An isoleucine flanked by glycine and proline sits in a loop of the target, UPF0434 protein Mnod_1613 from Methylobacterium nodulans, where charged residues give way to a hydrophobic stretch.

Target sequence: MADMPSVEPTRIDPKLLELLVCPLTKGRLEYDSARQELISRSAKLAYPIRDGIPIMLPEEARPLAD

Starting antibody Fv: VH: EVQLVESGAEVKKPGSSVKVSCKASGYTFLIFAIHWVRQAPGQGLEWMGGIFVFNGKAYYAQKFQGRVTITADESTSTAYMELSSLRSEDTAVYYCARNNLYYPGAMAVWGQGTTVTVSS VL: QSALTQPASVSGSLGQSVTISCTGTSSDVGNLKYVSWYQQHPGKAPNLMIYETNRPSGVSNRFSGSKSGNTASLTISGLQAEDEADYYCSSSAGSFFIVFGGGTKLTVL

In silico complex, binder last:
Amino acid sequence: MADMPSVEPTRIDPKLLELLVCPLTKGRLEYDSARQELISRSAKLAYPIRDGIPIMLPEEARPLAD
Amino acid sequence: EVQLVESGAEVKKPGSSVKVSCKASGYTFLIFAIHWVRQAPGQGLEWMGGIFVFNGKAYYAQKFQGRVTITADESTSTAYMELSSLRSEDTAVYYCARNNLYYPGAMAVWGQGTTVTVSS
Amino acid sequence: QSALTQPASVSGSLGQSVTISCTGTSSDVGNLKYVSWYQQHPGKAPNLMIYETNRPSGVSNRFSGSKSGNTASLTISGLQAEDEADYYCSSSAGSFFIVFGGGTKLTVL
């Protein structure tokens, strides 16, 4: 079965992604530009970006599916 | 050590502008917000606005909209607040403050304050 | 103009407890969100004492914060002379708009 082409997210500032860490795990975050979220795979949470401001509060985060 | 160091005191005439600088050190400047808060003599704290350094987006209290400009220069780790059309009631101490990353509105670190005196 | 109401002054005796209230109105700030408390001694910058129910590192456990309905409270137990200061609450509307209360002068008797 042929691989589907993937759409790579456009990174606005990859340096920023290296500097931000998950407040719970201190792990790296992934930027989801389509959802405007910072994803912590290690905490299984997606932190929202609202009006260009990362909301790094676990109680505001969307749980990721197992 | 996390520090915010503000520029020195200013004496200004009515109708002029003032630009206060806030030099940050001891932390990653890009990922935090800088707030600007003033305090007139004998008065309470008054939020003027702030900037999120990550995207350069500035936000202003309605009272100051149109008179205040807040900027940040990542290369020098410095934020600026410029207040135009100065009046005598703008005489105050001007503070910069950095948020707590987990609580953007919680001002965890403060500059020493810059006294701005507006007199003829 | 302020959407947050604090008493102008409160007092308490050494060793006792005191509570400072902060009440929101039905303005644009409406409900209290992300409430913080600041202590300010004369001639000095404010110092963050409480954010929501959390205490920053280095702040005495004599300071505690609570919120019920549209009122937040700062409680200081075991009052000491150094607690005499001005105290401000703040609330956020969204993540970046801040409103301060008018401030409360605490006198330690």
């Amino acid at each position: 079965m042929a691989d589907m082409p993937s759409v790579e997210p456009t990174r606005i500032d990859p340096k920023l992604l290296e500097l931000l860490v998950c407040p719970l795990t201190k792990g790296r975050l992934e930027y989801d530009s389509a959802r405007q979220e910072l994803i912590s795979r290690s905490a299984k949470l997606a932190y929202p970006i609202r009006d260009g401001i990362p909301i790094m509060l676990p109680e505001e985060a969307r749980p990721l599916a197992d | 050590e996390v520090q915010l160091v503000e520029s020195g005191a200013e004496v200004k005439k009515p109708g002029s502008s003032v630009k206060v600088s806030c030099k940050a050190s001891g932390y990653t400047f890009l990922i935090f917000a800088i707030h600007w808060v003033r305090q007139a003599p004998g008065q309470g704290l008054e939020w003027m606005g702030g900037i999120f350094v990550f995207n350069g987006k500035a936000y202003y209290a309605q009272k100051f909209q149109g008179r205040v400009t807040i900027t940040a220069d990542e290369s020098t780790s410095t934020a600026y607040m410029e207040l135009s059309s100065l009046r005598s009631e703008d005489t105050a101490v001007y503070y910069c403050a950095r948020n707590n990353l987990y609580y953007p509105g919680a001002m965890a670190v403060w500059g020493q304050g810059t006294t701005v005196t507006v007199s003829s | 103009q302020s959407a947050l109401t604090q008493p102008a002054s409160v007092s308490g005796s050494l060793g006792q407890s005191v509570t400072i209230s902060c009440t929101g109105t039905s303005s644009d700030v409406g409900n209290l969100k992300y409430v913080s408390w600041y202590q300010q001694h004369p001639g000095k910058a404010p110092n963050l004492m409480i954010y929501e129910t959390n205490r920053p590192s280095g702040v005495s456990n004599r300071f505690s914060g609570s919120k019920s309905g549209n009122t937040a409270s700062l409680t200081i137990s075991g009052l000491q002379a150094e607690d005499e200061a001005d105290y401000y609450c703040s609330s956020s509307a969204g993540s970046f708009f801040i409103v301060f209360g008018g401030g409360t002068k605490l006198t330690v008797l």

Numbering is sequential along each chain, and binder residues are marked VH or VL. All complexes here are computer models, and all outcomes are predictions drawn from them rather than measurements. Each trial alters the parent sequence, the best design so far.

## Trial 1: Two aromatics

VH F52V in CDR-H2 and VH Y102I in CDR-H3 replace rings with branched side chains. The starting design has no reliable pose from which to read contacts. The changes leave the predicted complex just as poor and are dropped.

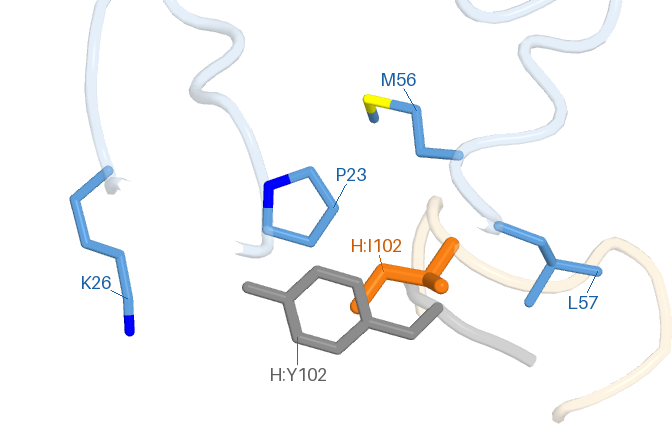
VH Y102I, with the old side chain gray, the new one orange, and target P23, K26, M56 and L57 blue. These views use one predicted model apiece and draw its polar contacts as dashes; the text goes by what most predictions agree on, which may be fewer bonds.

## Trial 2: CDR-H2 and CDR-H3

VH N55S shortens a CDR-H2 side chain, while VH L101G, Y102M and P104Y remodel CDR-H3. Predicted binding comes out about equal to that of the parent sequence, which is kept. The antibody still has no convincing placement.

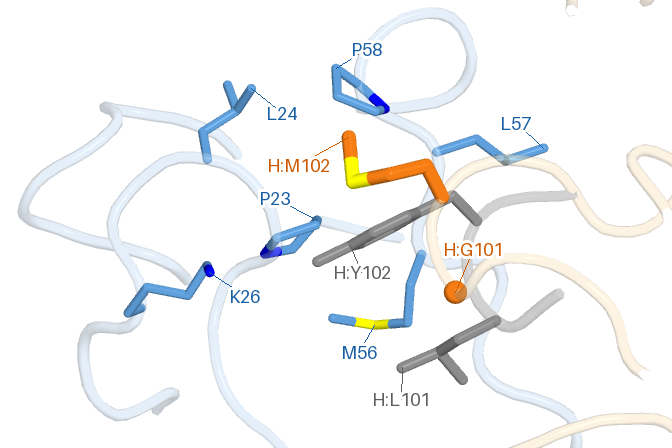
VH Y102M and L101G, shown with target P23, L24, K26, M56, L57 and P58.

## Trial 3: Three loops

The changes are VH T28V in CDR-H1, VH K57I in CDR-H2 and VL Y34H in CDR-L1. Predicted binding stays put, the pose remains uncertain, and none is kept.

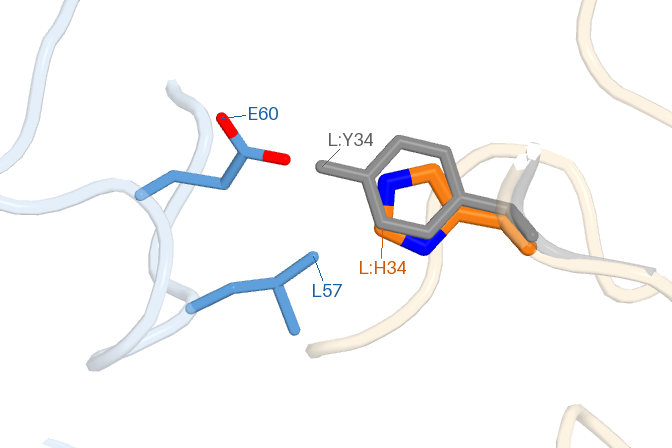
VL Y34H with target L57 and E60, the old binder overlaid on the new pose.

## Trial 4: Moving a tyrosine

VH Y103N and G105Y, at positions with no established contacts, shift a tyrosine along CDR-H3. The pair enhances predicted affinity and enters the parent sequence.

A defined pose emerges, with VH N103 against target L57 and VH Y105 grazing target I55. Removing bulk at one position or restricting the backbone at the other may help the loop settle, but their effects cannot be separated.

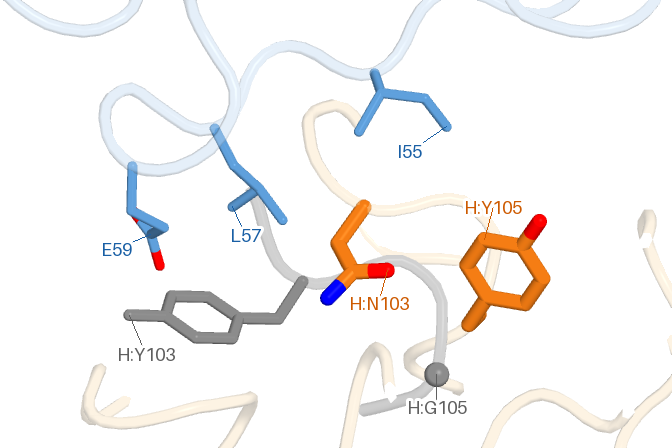
VH Y103N and G105Y near target I55, L57 and E59.

## Trial 5: Ring size and branching

VH F52W enlarges a ring resting on target I53. VH Y102I replaces a residue that touches target P23 and shares a backbone hydrogen bond with target M56. The changes leave the complex's predicted stability about the same, so the parent sequence stands.

VH W52 additionally reaches target P54, while VH I102 adds packing against target M56 and L57. The hydrogen bond survives, as it needs no side-chain atoms. Extra contacts do not necessarily improve a design.

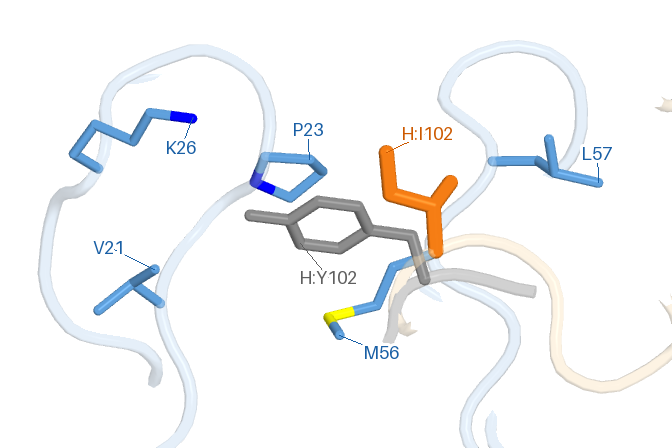
VH Y102I among target V21, P23, K26, M56 and L57.

## Trial 6: Across the VH loops

VH L30F, V53P, P104I and A108K span all three VH CDRs. Of the old residues, only VH P104 has steady contacts, with target I53 and I55. Predicted binding comes out slightly stronger than for the parent sequence, and all four are kept.

VH F30 now lies against target D13, K15 and L16, whereas VH I104 only brushes target I55 and the other two make no lasting contact. Elsewhere, VH F54 gains packing with target I53, and VH K57 with target D51.

Losses may offset much of this. VH Y102 gives up its backbone hydrogen bond, VL Y34 loses target R50 and I55, and VL E52 approaches the like-charged target E59.

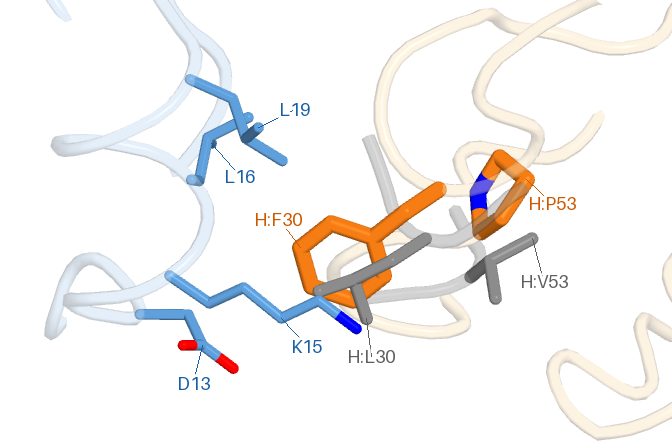
VH L30F and V53P, shown with target D13, K15, L16 and L19.

## Trial 7: Charge and size

VH F30E puts a charge in place of the ring against target D13, K15 and L16, and VH I31V shortens a residue touching target L16 and L19. VH K57R alters the salt-bridge partner of target D51. VL Y34M replaces a tyrosine that contacts target L57 and hydrogen-bonds to target E60. Predicted binding goes down sharply, and the changes are discarded.

No reliable pose remains. Glutamate may be repelled by target D13, and methionine lacks tyrosine's hydrogen-bond donor, but neither explanation is tested alone.

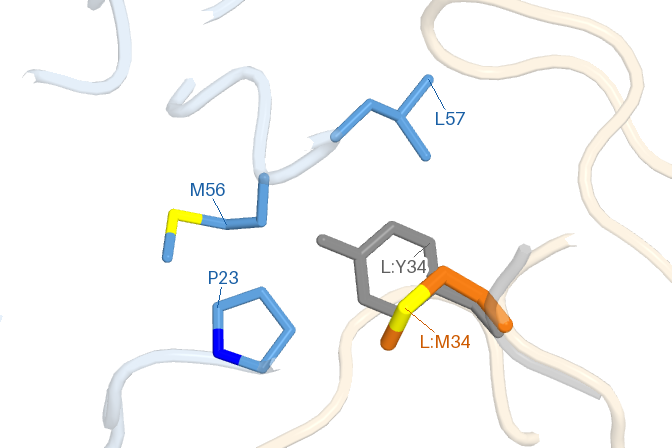
VL Y34M with target P23, M56 and L57, the old binder overlaid on the new pose.

## Trial 8: Around target I53

VH F54Q replaces a ring touching target L16, I53 and P54, and VL F96I replaces one touching target R50, D51, I53 and I55. VH N55R alters a residue skimming target D51 through I53, and VH N103I one resting on target L57. These substitutions greatly reduce predicted affinity and are dropped.

The antibody's placement becomes uncertain. Losing two rings around target I53 plausibly breaks up a hydrophobic cluster, though the other changes may contribute.

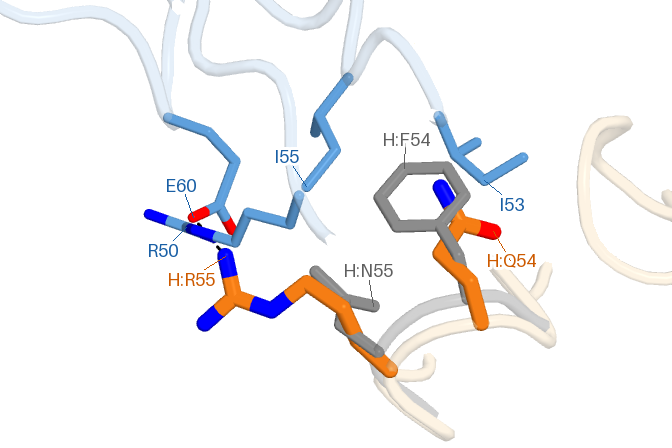
VH F54Q and N55R with target R50, I53, I55 and E60, the old binder overlaid on the new pose.

## Trial 9: Charges in VL

VL K33N and Y34R replace the residues that hold target E60 by a salt bridge and a hydrogen bond. VL F96E puts an acid where a ring meets target I53 and I55, and VH N55W enlarges a marginal contact near target G52. The combination strongly destabilizes the modelled complex and is discarded.

Without a dependable pose, the cause is uncertain. Burying a carboxylate against isoleucines is probably costly, as is disturbing both partners of target E60.

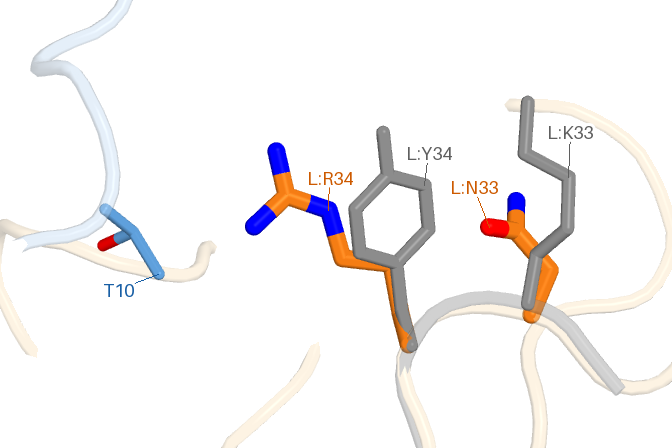
VL Y34R and K33N with target T10, the old binder overlaid on the new pose.

## Trial 10: An isomer and a methyl group

VH I31L moves the branch point of a side chain touching target L16 and L19. VL A93G trims a CDR-L3 residue with no steady contact. Predicted binding comes out weaker than for the parent sequence, which stands.

VH L31 keeps target L19 but loses L16. VH N103 also leaves target L57, while VH K57 gains a hydrogen bond to the target D51 backbone but nears the positive target R11. Isoleucine's shape may fit this helix better, although the glycine could also loosen CDR-L3.

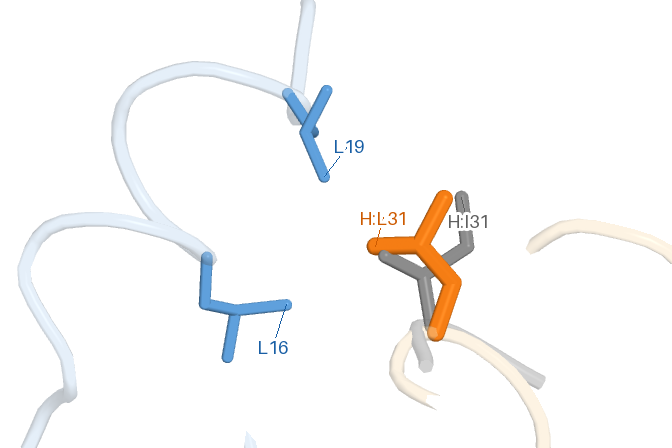
VH I31L beside target L16 and L19.

## Trial 11: CDR-L2 and CDR-L3

VL P56L in CDR-L2 joins VL S95G, F97T and I98W in CDR-L3. None of the old residues consistently touches the target. Predicted binding goes up, and all four enter the parent sequence.

The new residues make no steady contact either. Elsewhere, VH T28 meets target L19 and VH Y105 meets target L57, while VH K57 and Y59 lose packing against target D51 and I53, respectively. VL E52 is no longer close to target E59. The benefit seems indirect, perhaps through loop shape and reduced repulsion.

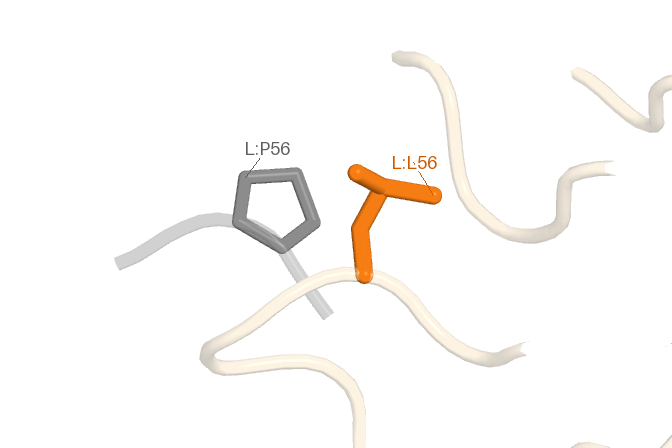
VL P56L, with no target residue near enough to draw.

## Trial 12: Related side chains

VH F30L and I31L alter residues that together cover target K15, L16, L19 and L20. VH N103D adds charge beside target L57, and VL F96Y adds a hydroxyl to the ring on target R50, I53 and I55. The substitutions reduce predicted affinity and are dropped.

VH L30 retains only target K15, VH L31 again loses target L16, and VH D103 scarcely reaches target L57. VL Y96 hydrogen-bonds to the target R50 backbone but loses I55. Thinner hydrophobic packing at these positions probably outweighs gains elsewhere, such as VH L101 meeting target L16.

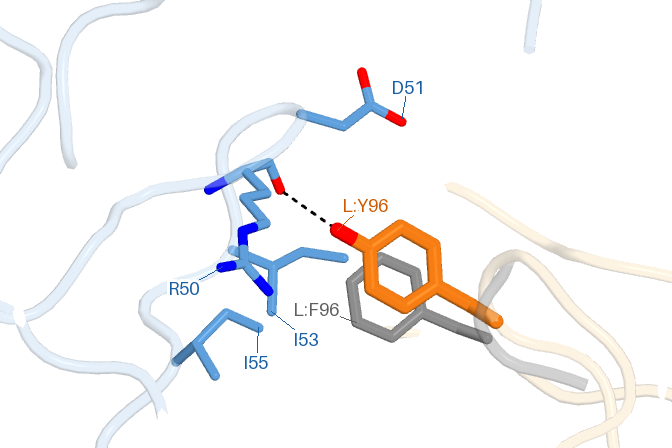
VL F96Y near target R50, D51, I53 and I55.

## Trial 13: CDR-H3 and CDR-L3

VH N100G, VH A106L and VL S92P replace residues with no lasting target contact. Together they stabilize the predicted complex and are kept.

The contacts do not explain this result, since none of the new residues steadily engages the target and VH T28 loses target L19. Glycine and proline alter backbone preferences, so loop shape may be responsible.

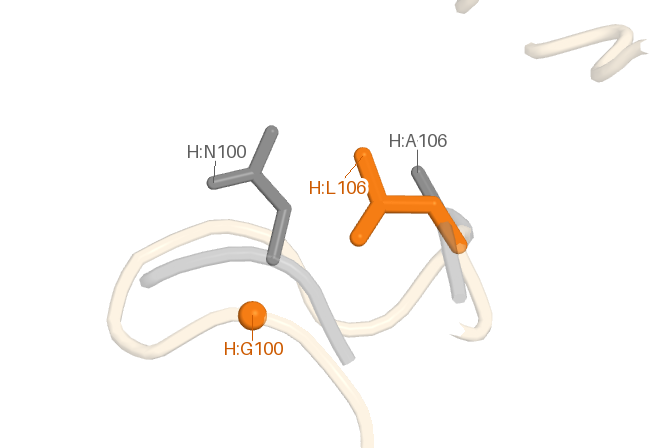
VH N100G and A106L, with no target residue near enough to draw.

## Trial 14: Rings and hydroxyls

VH F30W enlarges the ring on target D13, K15 and L16, and VH I31S puts a small polar residue by target L16 and L19. VH Y59N replaces a hydrogen-bond partner of target D51, and VH Y102F removes the hydroxyl from a ring on target V21, P23 and M56. Predicted binding comes out far weaker than for the parent sequence, which is retained.

The model yields no trustworthy pose. Serine may cover the target's leucines poorly, but any of the four changes could contribute.

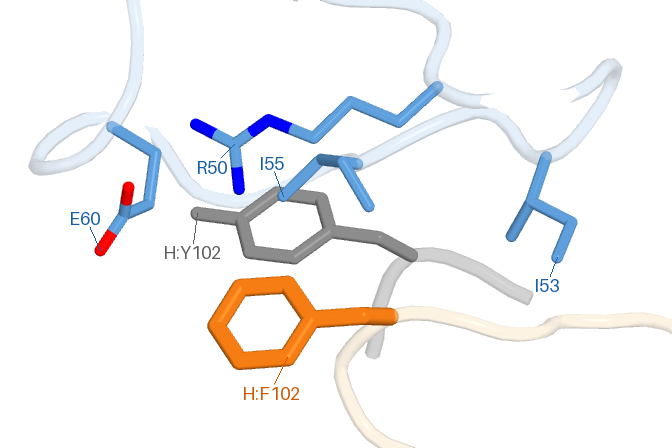
VH Y102F with target R50, I53, I55 and E60, the old binder overlaid on the new pose.

## What the predictions favor

The best design comes from trial 13 and combines the changes of trials 4, 6, 11 and 13. It is predicted to bind far better than the start, with moderate confidence in its interface.

Final sequence: VH: EVQLVESGAEVKKPGSSVKVSCKASGYTFFIFAIHWVRQAPGQGLEWMGGIFPFNGKAYYAQKFQGRVTITADESTSTAYMELSSLRSEDTAVYYCARNGLYNIYLMKVWGQGTTVTVSS VL: QSALTQPASVSGSLGQSVTISCTGTSSDVGNLKYVSWYQQHPGKAPNLMIYETNRLSGVSNRFSGSKSGNTASLTISGLQAEDEADYYCSSPAGGFTWVFGGGTKLTVL

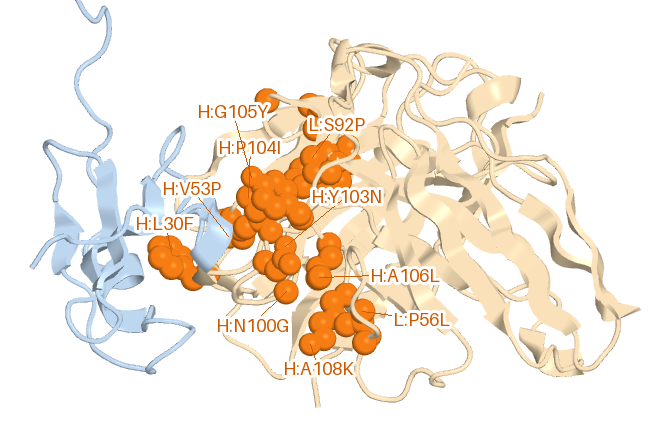
The final complex, with the target pale blue, the binder pale orange, and side chains that differ from the start as orange spheres.

The predictions favor aromatic rings around target I53, supplied by VH F52, VH F54 and VL F96, and hydrophobic cover for target L16 and L19 from VH F30 and I31. VH Y102 lies against target V21, P23 and M56, while VH N103, VH Y105 and VL Y34 meet target L57. Tryptophan at VH 52 with isoleucine at VH 102 is tolerated in an earlier parent sequence.

Charged target residues call for complementary partners: VH K57 and Y59 for D51, VL K33 and Y34 for E60, and the framework residue VH E74 for K15. Loop positions outside the interface are also worth varying.

The models disfavor combinations that replace VH I31 or N103, swap the rings at VH 30, VH 54 or VL 96 for smaller or more polar groups, or disturb the partners of target E60. Each of these cautions rests on changes made in groups.